Changing a minibinder against a Streptomyces tail terminator

The target was the tail terminator from Streptomyces: MSFLPDVVDGLARLLDEQDIGTYRPDGLYAEGETAITDTVMPEAPDRAIVLTAYPVQESATLTDTVLAVQVRTRAGPDPREAAALDDDVFAVLQSLGPRTFGSARVSLIYRFSAASLGTDANGRHERTSNYRVRAHRPHPRLE

The starting binder was: SLRELFRRMFADFTERQLENFLRTMLNNAREAAIAAGEDGDDEDTVLAQLEPDMRENVQVAQEMLREMRAQ

Predicted structure:
């Protein structure tokens, strides 16, 4: 299984479990929902949380990696809505304790940057926050 | 590549969104340079405050903004 997709899927499901948004990787979103998606900013609904992961540091000889996950949030014309959504994500992700998401054991997550993007072409406010994620594959010989 | 990923991530940003992103990231880096006793008016010094991946991210955004303005 792919390491980065497992991290994104795990984080998206966690946000859903905490009622921050709704993660429907195989389905459709309703107008009143906050959509959680992997990589793609949906045209609708207005409220969205988009997670995009990429590797920052990898070694062929080490199982430890540092990843980054960009969290892009969007809401309506009131900038406070996107800010509140971004804060809700921060409350769940910041300093999250160790967890296993499929093939990935995440040991540490923290936000290292944030920015207001202003509005998209439809007057919806967006923010971007970037998180460092330290993760590795579980090692069988360390029981 | 990482540059290709970043270009895709910015592909649906408007010119104004790129400007807002860059202003925030560069202002934060400038403040960090000044706090470290460095020259906040020197672009290379400011960019050096960013970790390598974020420096690349910012540079890709700068490149795309220039491309949009040249059209």

All structures and binding effects here are computed estimates that experiments would have to confirm.

The first step made L2Q and D53L together, and binding would probably be severely compromised. No reliable bound arrangement emerged. Binder L2 had rested on target Y54, while D53, in helix 4, had hydrogen bonded to Y54, touched V56 and formed a salt bridge with R132. Leucine can make neither polar interaction, a plausible cost, though the two changes were not tested separately.

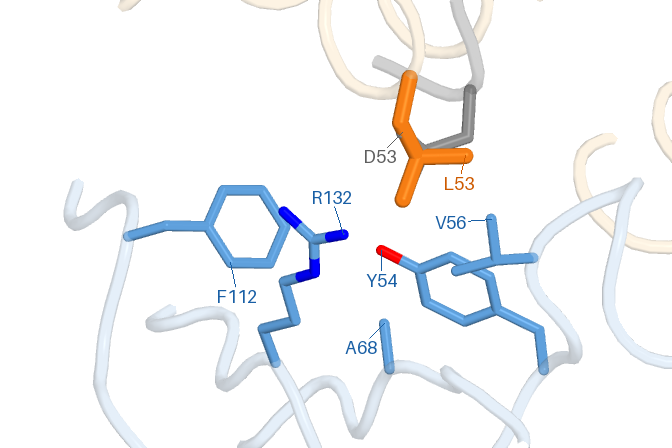
D53L near target Y54, V56, F112 and R132, with the old side chain gray, the new one orange and target residues blue. The close-ups each come from a single predicted structure, whose polar contacts are dashed; the text follows the consensus of the predictions, so the two can differ.

The D12M mutant should bind far less avidly than the working design, still the starting sequence, and could not be placed confidently on the target. In helix 1, D12 had formed a salt bridge with target R72. Methionine probably left that arginine without a polar partner.

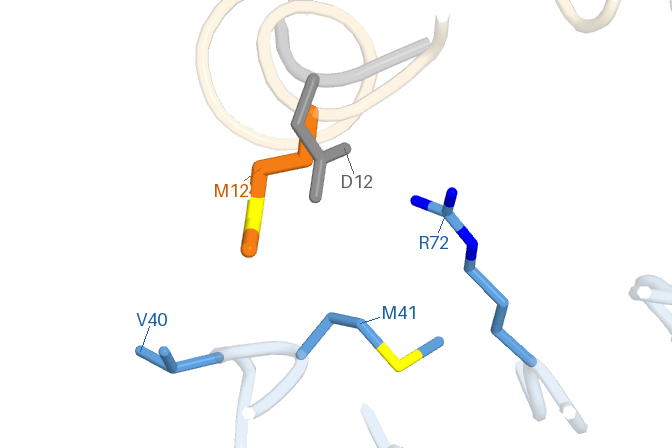
D12M beside target V40, M41 and R72.

Next came F6M, which greatly weakened the predicted interaction and left the binding geometry uncertain. F6, also in helix 1, had lain against target Y54. Methionine is hydrophobic too, but its flexible chain may have been a poor substitute for a flat ring.

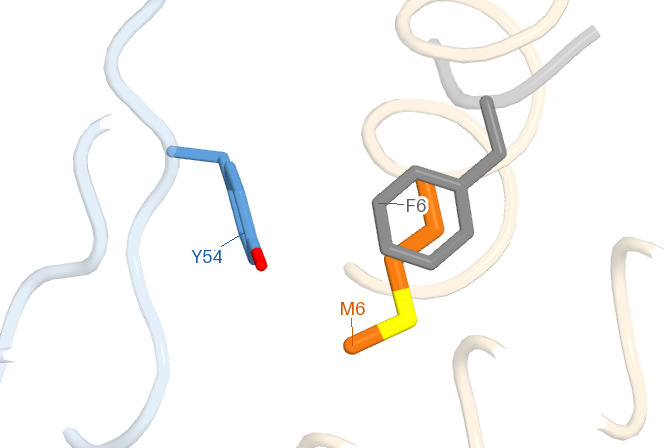
F6M beside target Y54.

With E43D, predicted binding held about level. Neither residue made lasting contact with the target from this helix 3 position, and the change kept the negative charge. It was not carried forward.

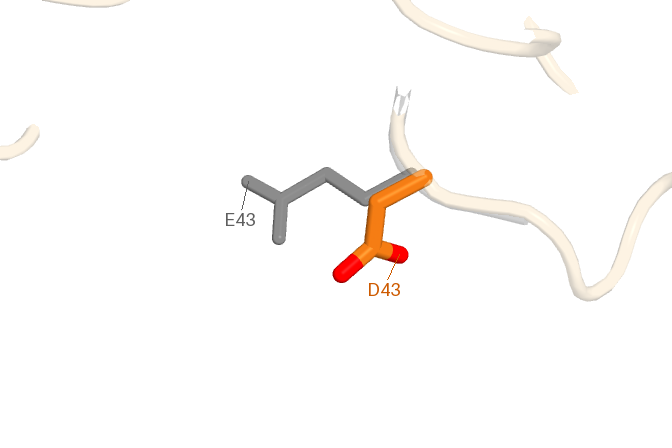
E43D, with no target residue close enough to draw.

The next step tried R8P. Relative to the working design, computed affinity was sharply lowered, with no dependable model of the complex. R8 had only grazed target T39, so that contact was probably a small loss. More likely, proline, which lacks a backbone amide hydrogen, disrupted helix 1 and displaced its other contacting residues.

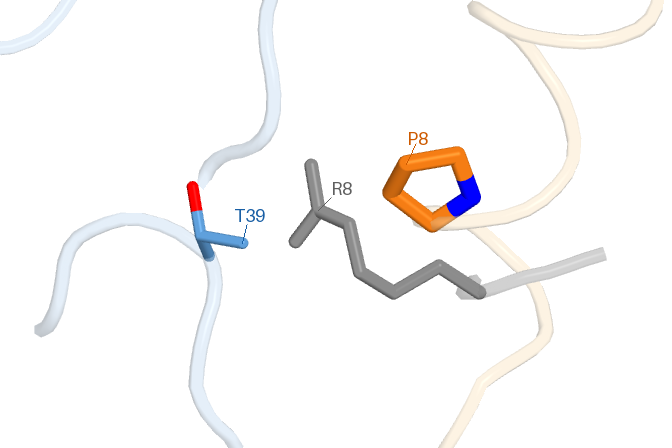
R8P near target T39.

If F21K and M25F were engineered into helix 2, the target would be expected to find the binder a far looser partner. The variant had no convincing placement. F21 had sat against target L117 and T128, and M25 against S113. Lysine may have buried a charge where a ring had fitted, or phenylalanine may have crowded its site; this step could not distinguish the two.

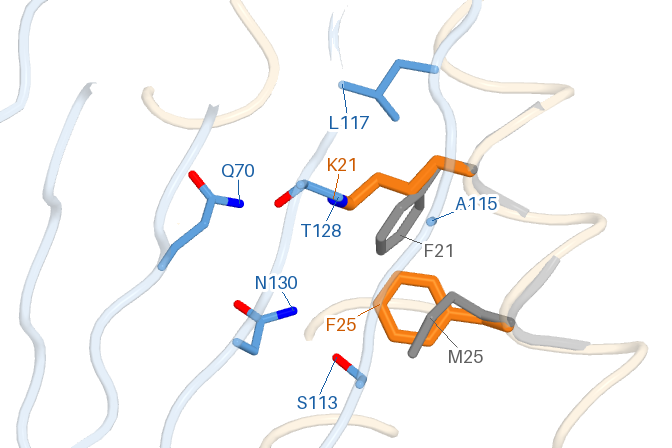
F21K and M25F, laid onto the earlier design's pose, near target S113, A115, L117 and T128.

If R8H were made, binding would probably be improved. Histidine brushed target T39 as lightly as arginine had, so the contacts did not explain the gain. R8H entered the working design.

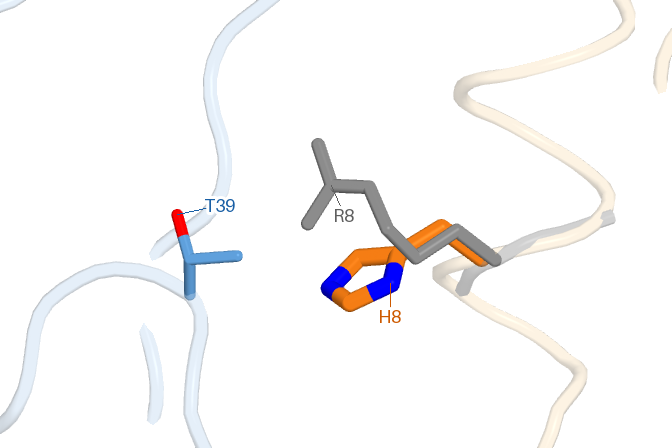
R8H near target T39.

The F6Q mutant should bind much less avidly than this working design, and its position on the target was unresolved. Polar glutamine replaced the ring that had met target Y54. Together with F6M, this suggested that the site needed aromatic shape or bulk beyond what either flexible side chain offered.

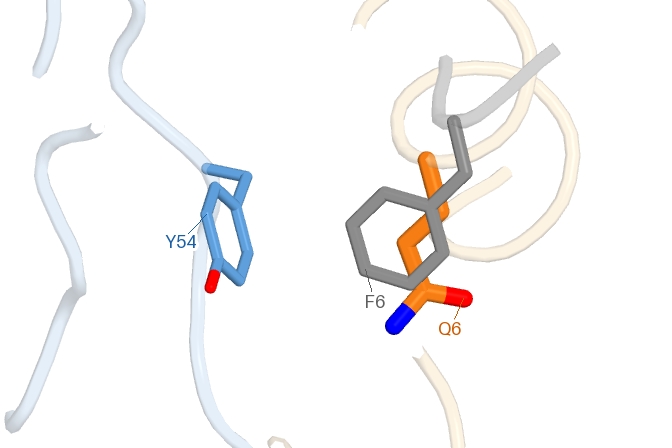
F6Q beside target Y54.

Q17D and T24F, made together in helix 2, greatly weakened the modelled interaction, leaving no trustworthy complex. Q17 had lain along target L117, T119 and D120 and hydrogen bonded to E126, while T24 had touched A115. Aspartate would shorten the reach and bring negative charge toward two acidic residues, and phenylalanine might be too large against A115. Either could have been responsible.

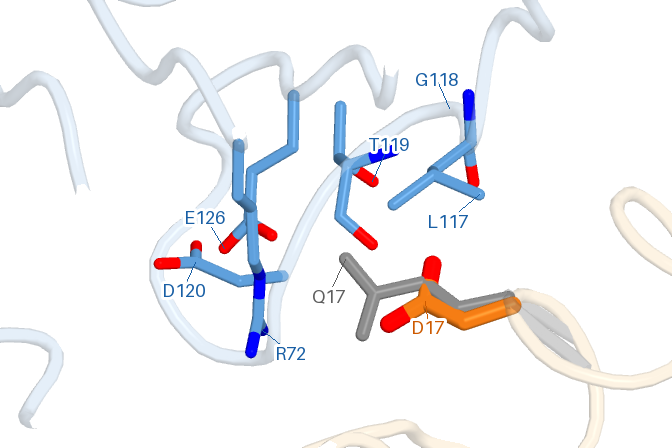
Q17D, laid onto the earlier design's pose, near target L117, T119, D120 and E126.

With N20Y, predicted binding worsened greatly, and no bound arrangement was well supported. From helix 2, N20 had touched target L117 and hydrogen bonded to its backbone. A compact amide suits an exposed strand backbone, whereas tyrosine probably held its hydroxyl too far out to keep that bond.

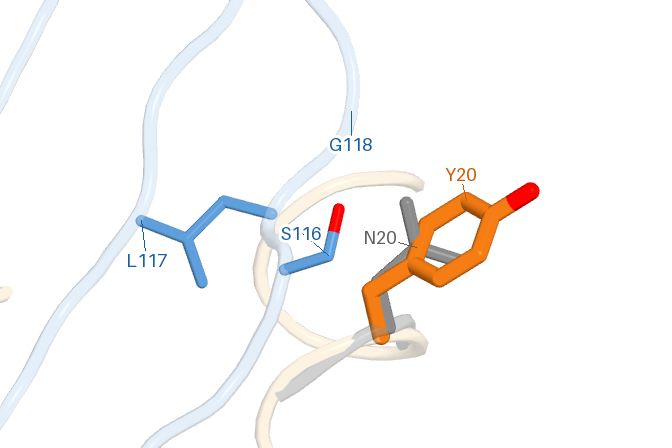
N20Y, laid onto the earlier design's pose, beside target S116, L117 and G118.

The following step tried N20L at the same position. Computed affinity fell far below that of the working design, again without a reliable placement. Leucine is near asparagine in size but has no side-chain hydrogen bonding groups, so the bond to the target L117 backbone seemed to matter more than simply filling the space.

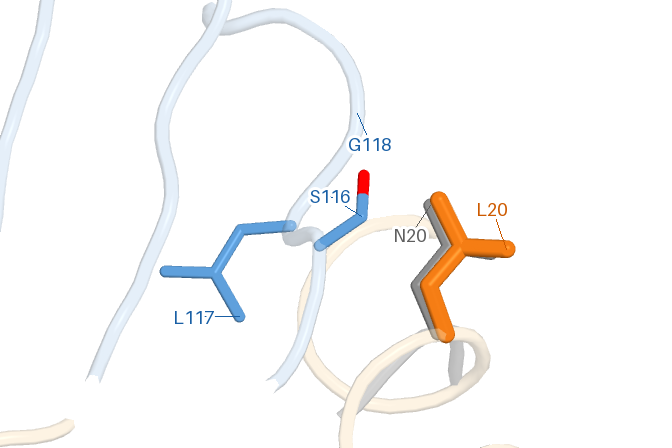
N20L beside target S116, L117 and G118.

If F13Y were introduced, the target would be expected to find the binder a tighter partner. From the loop after helix 1, both rings lay against target R72 and L117. Tyrosine kept an aromatic face suited to arginine and leucine, but its hydroxyl showed no new hydrogen bond, leaving the gain unexplained. F13Y joined R8H in the working design.

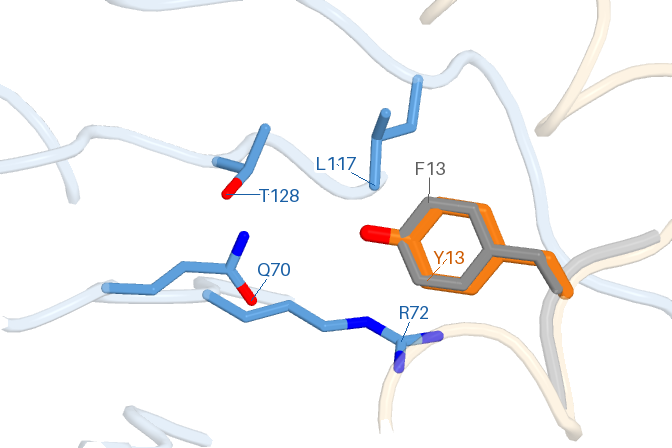
F13Y among target Q70, R72, L117 and T128.

If L5I were made in helix 1, binding would probably be compromised. L5 had reached both target T52 and Y54, but isoleucine kept only Y54, and binder M25 also lost its contact with target S113. Branching nearer the backbone may have shortened the reach and shifted how the binder sat. L5 was retained.

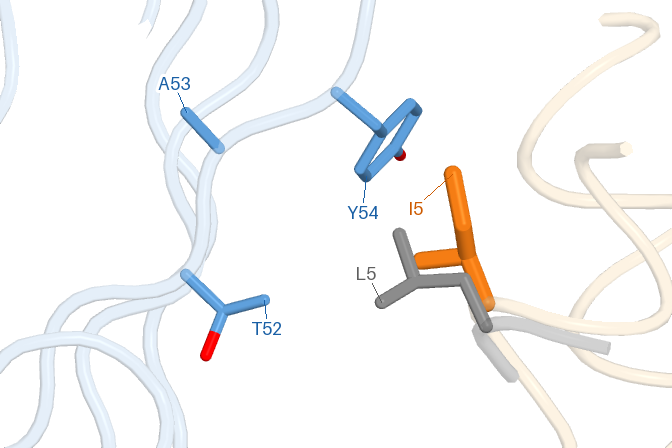
L5I beside target T52, A53 and Y54.

The L2H and D12T double mutant should bind more avidly than the working design. In the binder's N-terminal loop, L2 had touched only target Y54; histidine kept that contact, added P55 and hydrogen bonded to the P55 backbone. T12 replaced the salt bridge to target R72 with hydrogen bonds from its side chain and backbone. Set beside D12M, this suggested that position 12 needed a polar partner for R72, though not necessarily a charged one. Both changes were kept, and neither could be credited alone.

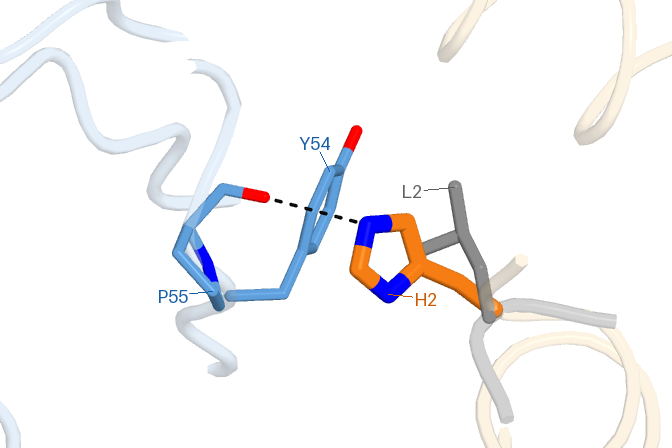
L2H beside target Y54 and P55.

Q17V greatly weakened the predicted interaction, and the binder could not be located with confidence. Valine is too short to follow glutamine along target L117, T119 and D120, and cannot replace its hydrogen bond to E126. This single change suggested that length and a polar tip mattered here, consistent with the earlier pair containing Q17D.

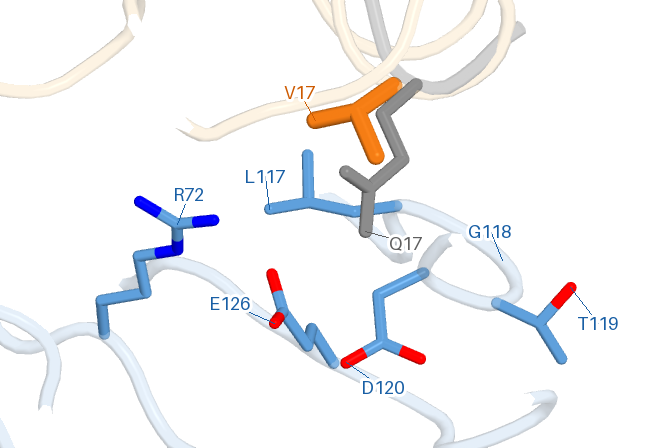
Q17V, laid onto the earlier design's pose, near target L117, T119, D120 and E126.

With H2I and E51R, predicted binding worsened greatly. Isoleucine still touched target Y54 but lost both the contact and the hydrogen bond with P55. In the loop before helix 4, E51 had formed a salt bridge with target R132; arginine instead lay against R132, bringing like charges together. Binder D53 also lost its hydrogen bond to target Y54. Repulsion and lost bonds could both have contributed, and neither change was kept.

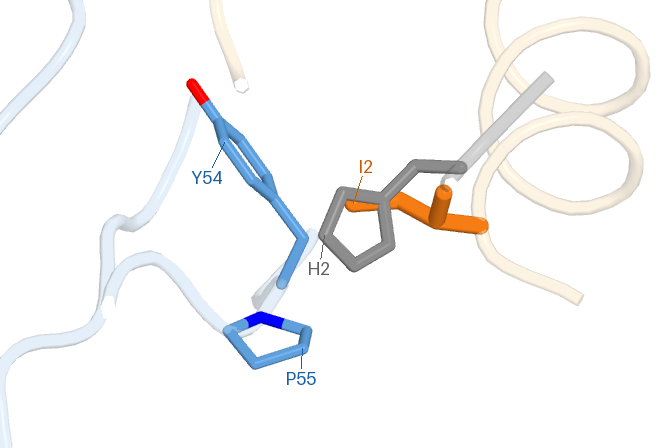
H2I beside target Y54 and P55.

The best design overall carried L2H, R8H, D12T and F13Y. It had a confidently modelled interface and was predicted to bind far better than the start: SHRELFRHMFATYTERQLENFLRTMLNNAREAAIAAGEDGDDEDTVLAQLEPDMRENVQVAQEMLREMRAQ

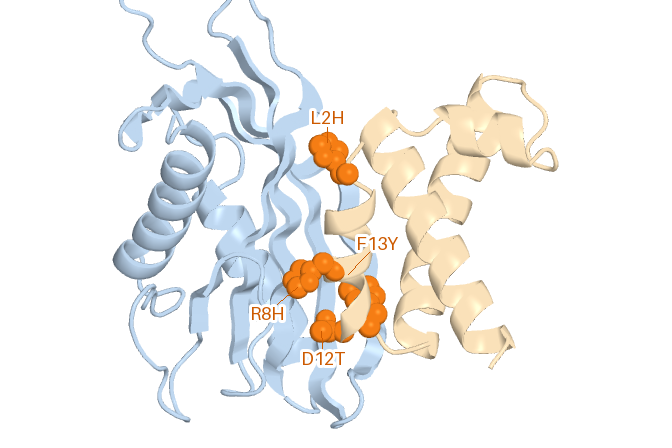
The whole final complex, with the target pale blue, the binder pale orange and side chains that differ from the start as orange spheres.

The predictions favored a binder that covered the target's strands with well-fitted nonpolar side chains and specific polar contacts. Target Y54 was met by binder H2, L5, F6 and D53, with phenylalanine preferred at 6, leucine at 5, and histidine at 2 also reaching the P55 backbone. Target R72 suited a small polar residue at 12 and an aromatic at 13, where tyrosine did better than phenylalanine. Around target L117, the favored residues were Q17 for its reach to E126, N20 for its backbone hydrogen bond, and F21 for nonpolar cover. Acidic E51 and D53 complemented target R132, although they, like F21, T24 and M25, were changed only in pairs. Binder M9 and M54 added untested packing, and histidine was favored at the peripheral position 8.

The predictions argued against proline within helix 1, flexible replacements for F6, and losing the hydrogen bonding groups at 12, 17 or 20. With less certainty, they also disfavored positive charge facing target R132, negative charge near D120 and E126, lysine at 21 and bulky rings at 24 or 25.